# Fitting a helical minibinder to the surface of HPr

This site on the phosphocarrier protein HPr mixes exposed hydrophobic side chains with a charged arginine and polar side-chain and backbone groups. That is an awkward chemical problem: burying greasy surface is generally favorable, but any polar group that loses its water along the way needs a new partner. The binder here is a 90-residue minibinder that faces the site with helices 3 and 4.

Target sequence: MLQHETTIVNKLGLHARASAKLTQLAGNYQAEIWMSRNGRRINAKSIMGVMMLAAGIGSTVLIETEGADEKEAMDALLKLIADKFGEGQ

Starting binder: SPEEEEDAAIADEVAGDVMEIVVEAGKKGIPINDELIDKILNKMLEYRPKLKKASTLDALARKIVAILEKNPDNAEAFDKLLEKFGKEFQ

Every structure and binding effect below is inferred by computation, not measured. Each trial edits the incumbent, meaning the best design so far, and is compared with it. Residues belong to the binder unless marked as the target's or HPr's.

## 1. G86V

G86V is predicted to weaken binding. G86, on helix 4, only grazes target M48 and M52, and with valine there the binder has no reliable modelled placement. Branching close to the backbone may be hard to accommodate in this particular sequence, but there are no new contacts to check that against. The starting design remains the incumbent.

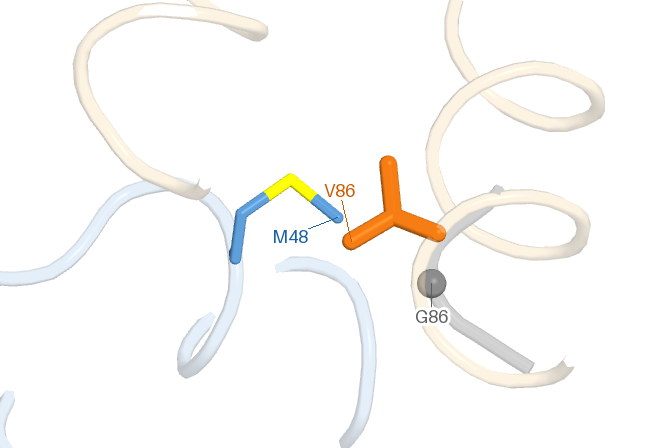
G86V is overlaid on the earlier pose near target M48, with the old side chain gray, the new one orange and the target's residues blue. In every panel, a dashed line is a polar contact in that particular model; a bond that most other predictions lack is treated as absent in the text.

## 2. D58P

Introducing D58P on helix 3 is expected to hurt. D58 hydrogen-bonds to target S46 and to the backbone of target I47 and M48, while the proline variant yields no dependable complex. A carboxylate suits the exposed amide groups at the start of a helix. Proline's side chain cannot accept hydrogen bonds and may also distort helix 3, so either effect could contribute. D58 stays.

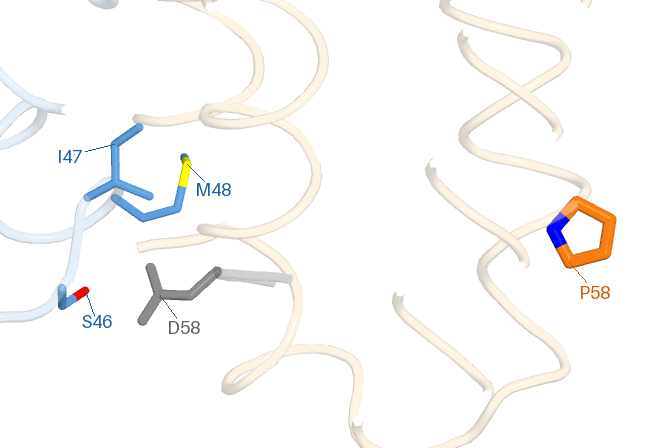
D58P is superimposed on the earlier pose beside target S46, I47 and M48.

## 3. L68Q

With L68Q, the design is predicted to bind far better. L68, on helix 3, makes no consistent contact with HPr, whereas Q68 rests against target R17. A flexible, polar amide is plausibly a better neighbor for arginine than leucine is, although no hydrogen bond appears and the contact alone hardly explains so large a gain. The L68Q variant becomes the incumbent.

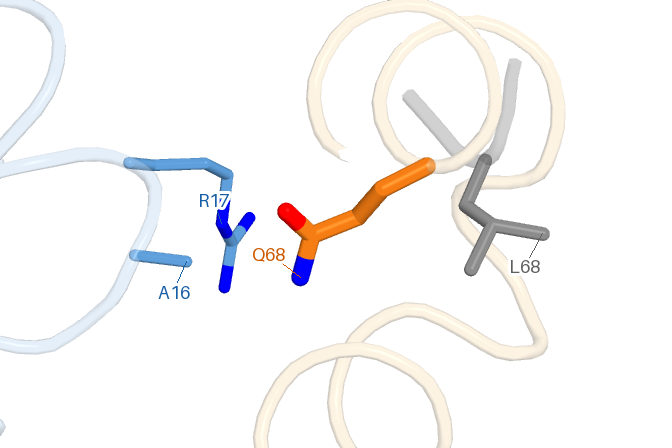
L68Q is shown with target A16 and R17.

## 4. V65L and D79N

Together, V65L and D79N are predicted to be strongly deleterious. In the incumbent, V65 on helix 3 touches target A16, and D79 on helix 4 lies against target H15. The variant cannot be placed with confidence. Leucine may crowd the close approach to alanine, and asparagine removes a negative charge near target R17, but the two effects cannot be separated. Neither edit is kept.

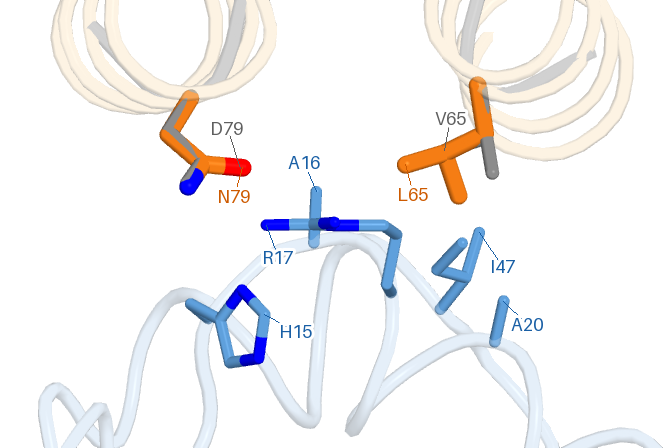
V65L and D79N are laid onto the earlier pose with target H15, A16, R17, A20 and I47.

## 5. L82V and F85N

The helix 4 pair L82V and F85N is expected to hurt badly. L82 covers target A16 and M51, and F85 meets target M48; neither replacement keeps a steady contact.

The binder also shifts. D34 forms a salt bridge with target R17, D38 hydrogen-bonds to the backbone of target A16, and L41 leans on that alanine. Meanwhile Q68 leaves target R17 and Q90 leaves target M52. The new contacts apparently cannot repay the lost hydrophobic cover, and the incumbent stands.

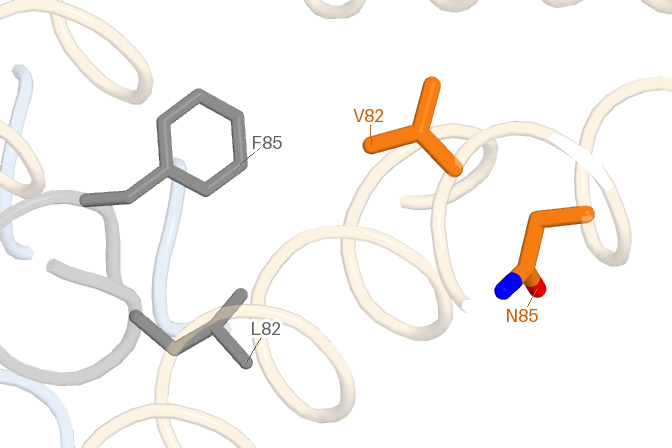
L82V and F85N are shown with the old binder laid onto the new pose, with no target residue near enough to draw.

## 6. A61W

A61W is predicted to bind far worse. A61, on helix 3, sits against target M48, and tryptophan extends that reach to target I47 and M51. L57 and F89 also pick up target M48, while F85 loses it. More contact need not mean a better fit: the large indole probably forces its neighbors into a poorer arrangement. Alanine is retained.

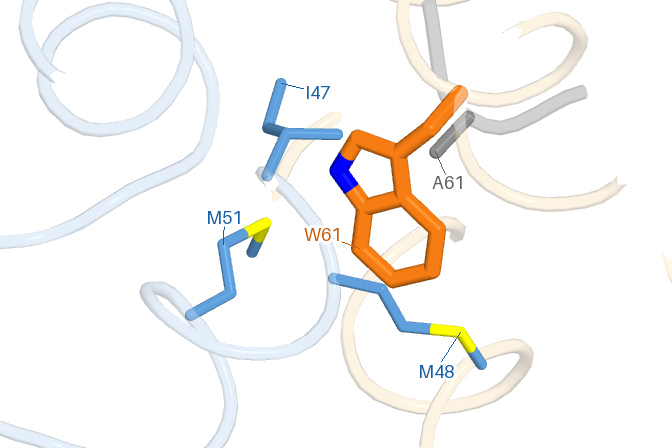
A61W is shown among target I47, M48 and M51.

## 7. Q68Y

Q68Y is predicted to weaken binding sharply. Tyrosine lies against target R17 as glutamine does. Elsewhere, D79 gains a hydrogen bond to that arginine's backbone, and F85 loses touch with target M48. A rigid ring may suit this spot less well than a flexible amide, though the contacts do not clearly explain the size of the loss. Q68 stays.

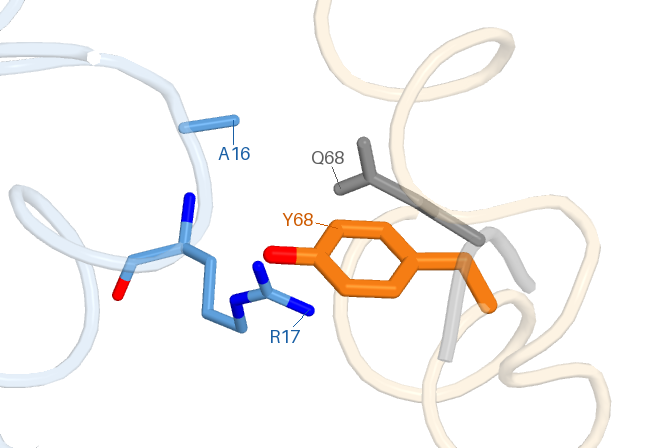
Q68Y is shown next to target A16 and R17.

## 8. D58F and D79M

Combining D58F with D79M is expected to hurt greatly. D58 supplies the hydrogen bonds to target S46 and the adjoining backbone, and D79 touches target H15. With both made hydrophobic, no trustworthy binding mode emerges. Phenylalanine would leave those polar groups without a partner, a plausible cause, but D79M may contribute too. Both are discarded.

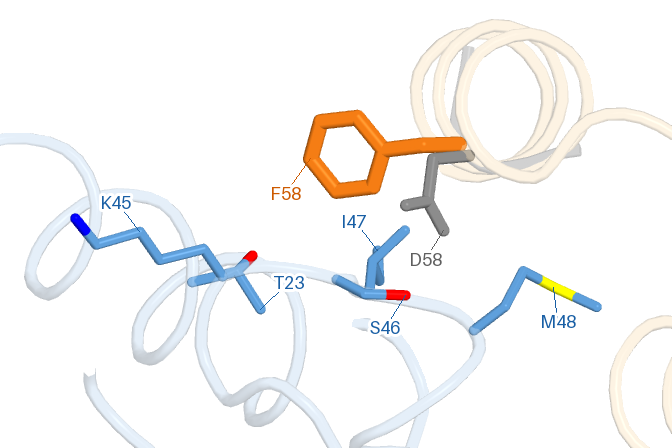
D58F is overlaid on the earlier pose with target T23, K45, S46, I47 and M48.

## 9. F85L

F85L is predicted to be beneficial. Leucine preserves this helix 4 position's contact with target M48. On helix 3, L57 now reaches that methionine as A61 loses it, and R62 settles against target I47. A smaller side chain that is still hydrophobic may let the two helices sit more comfortably on the patch. The incumbent now carries L68Q and F85L.

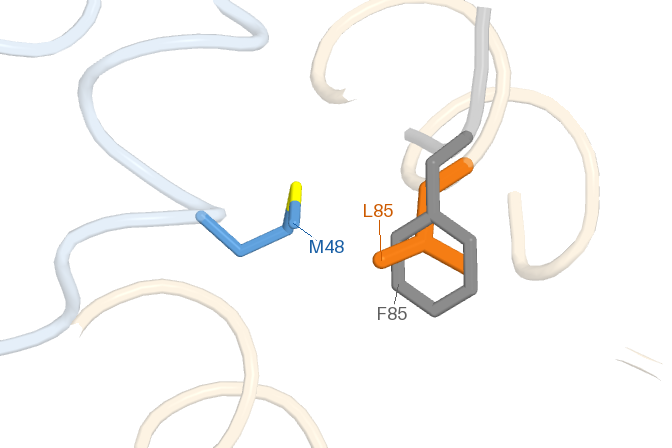
F85L is shown beside target M48.

## 10. Q68Y with L85 in place

On the updated incumbent, Q68Y is again predicted to bind far worse. Both side chains contact target R17, and the variant adds contacts from A61 to target M48 and from V65 to target A20. These changes do not explain the result. Still, the same outcome with either F85 or L85 suggests that the difficulty lies with tyrosine at position 68 itself. Glutamine is kept.

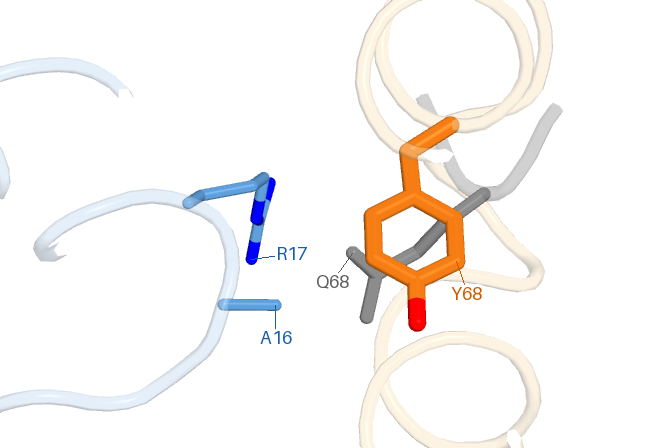
Q68Y is drawn with target A16 and R17.

## 11. R62L and G86V

R62L and G86V together are predicted to strengthen binding. On helix 3, R62 hydrogen-bonds to target T23 and touches target I47. Leucine gives up that bond and nestles among target A20, Q24 and I47. On helix 4, valine turns glycine's glancing approach into contact with target M48, M51 and M52. A61 also gains target I47 and M48, and V65 gains target R17.

A more continuous hydrophobic face is the likely benefit. G86V alone is predicted to be deleterious in trial 1, so its effect may depend on its neighbors, or R62L may outweigh it. Neither edit can take sole credit, and both join the incumbent.

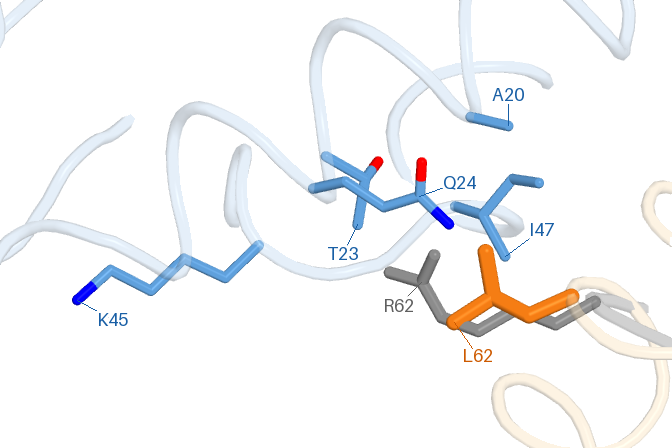
R62L is shown with target A20, T23, Q24, K45 and I47.

## 12. D79P and V86Y

The pairing of D79P and V86Y is predicted to be highly deleterious. In this incumbent, D79 forms a salt bridge with target R17, and V86 fits against target M48, M51 and M52. The variant has no reliable docked arrangement. Proline removes the charge and may disturb helix 4, while tyrosine may be too large for the methionine patch. The incumbent is unchanged.

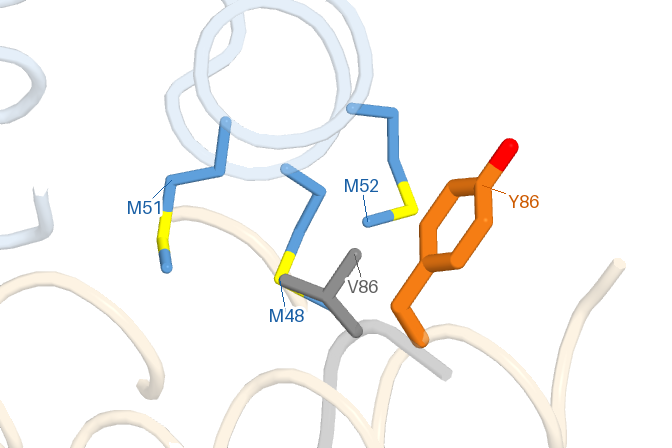
V86Y is shown near target M48, M51 and M52.

## 13. V86Y

On its own, V86Y is expected to hurt severely. Tyrosine keeps valine's contacts with target M48 and M52 but loses target M51. The disturbance spreads: D58 loses its hydrogen bond to the backbone of target I47, A61 leaves that isoleucine, and Q90 leaves target M52. The ring probably props the surfaces apart. V86Y could therefore account for trial 12 by itself, although that does not clear D79P. V86 stays.

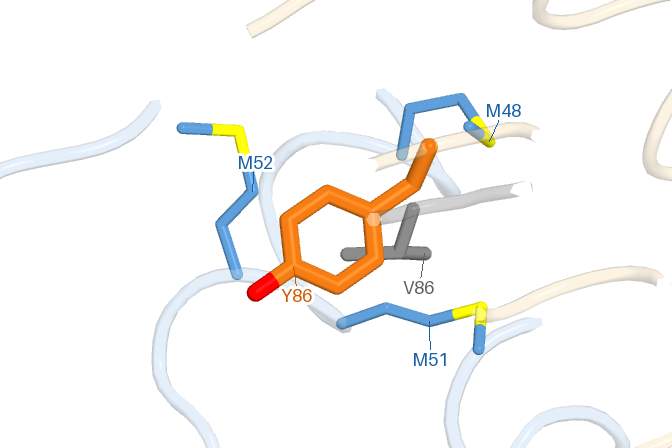
V86Y is drawn against target M48, M51 and M52.

## 14. D58L

The D58L variant is predicted to bind far worse. Aspartate lies against target S46, I47 and M48, hydrogen-bonding to the serine and to the backbone of the other two. With leucine, the binder finds no convincing position. Leucine is roughly aspartate's shape but lacks its oxygens and charge, which suggests that polar chemistry matters here beyond simply filling the space. The edit is dropped.

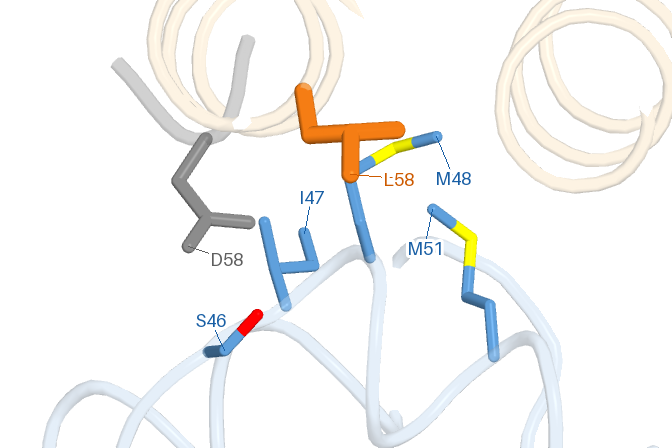
D58L is superimposed on the earlier pose with target S46, I47, M48 and M51.

## 15. D58S and V86M

D58S with V86M is predicted to weaken binding substantially. Serine retains the hydrogen bond to target S46 but not those to the backbone of target I47 and M48, perhaps because it is too short. Methionine touches target M48 and M51 but misses target M52. Also lost are the contacts of A61 with target I47, Q68 with target R17, and L82 with target A16. Either edit could be responsible, and neither is carried forward.

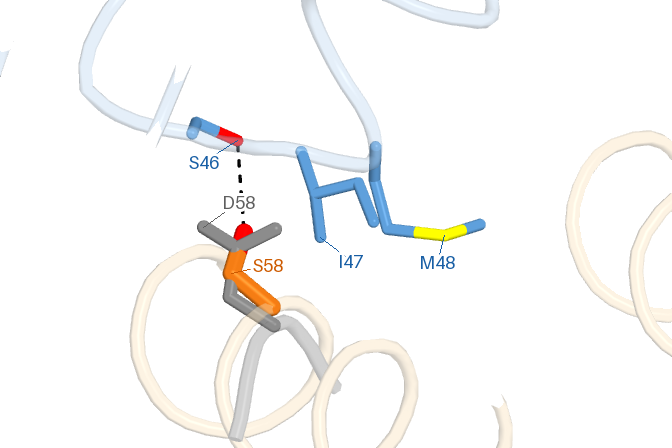
D58S is shown beside target S46, I47 and M48.

## 16. R48Y and Q68Y

Making R48Y and Q68Y together is predicted to be strongly deleterious. Binder position 48, on helix 2, has no lasting target contact with either side chain. Y68 keeps glutamine's contact with target R17 and adds a hydrogen bond to it, but A61 loses target M48, and V65 loses target A16 and R17. Trials 7 and 10 make Q68Y the likelier cause despite that bond, though R48Y is not tested alone. The incumbent holds.

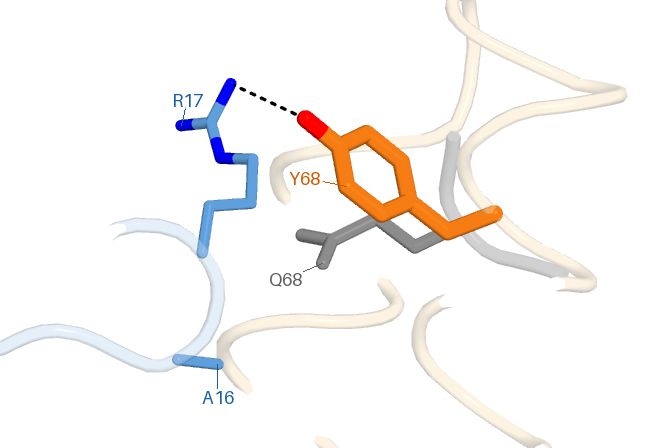
Q68Y is shown alongside target A16 and R17.

## 17. A75G and V86S

A75G plus V86S, both on helix 4, is expected to hurt a great deal. A75 only brushes target R17, and glycine makes no consistent contact. Serine merely skims target M48 and M52, where valine engages both along with target M51. The salt bridge from D79 to target R17 also disappears. Serine is probably too small and polar for this patch, and glycine may loosen the helix, but their shares are unknown. Neither is kept.

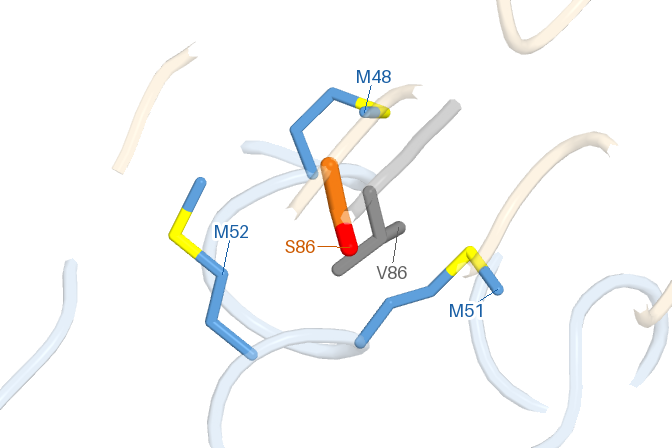
V86S is shown with target M48, M51 and M52.

## What HPr wants from a binder

The best design overall comes from trial 11 and carries R62L, L68Q, F85L and G86V. It is predicted to bind far better than the start, with a confidently modelled interface.

Final binder: SPEEEEDAAIADEVAGDVMEIVVEAGKKGIPINDELIDKILNKMLEYRPKLKKASTLDALALKIVAIQEKNPDNAEAFDKLLEKLVKEFQ

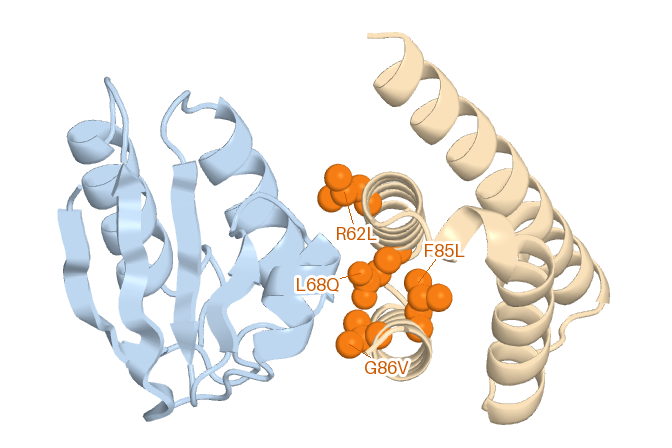
The final complex is shown with HPr pale blue, the binder pale orange and the side chains that differ from the start as orange spheres.

The predictions favor aspartate at position 58, where it can hydrogen-bond to target S46 and the backbone of target I47 and M48. Near target R17, they favor glutamine at 68 over leucine or tyrosine. D79 supplies a salt bridge to that arginine, though it is only ever edited in pairs, so its own importance is less certain.

Across the hydrophobic patch, the preferred design uses small and medium aliphatic side chains. On helix 3, L57, A61, L62 and V65 together cover target M48, I47, A20 and A16. On helix 4, L82, L85 and V86 cover target M48, M51 and M52, and Q90 in the terminal loop also meets target M52.

The predictions argue against proline or hydrophobic residues at 58, tryptophan at 61, and tyrosine at 68 or 86. Paired edits also caution against shrinking the helix 4 contacts while making them polar. Overall, they favor a close, low-profile hydrophobic fit, with polar partners kept where HPr presents backbone amides and charge.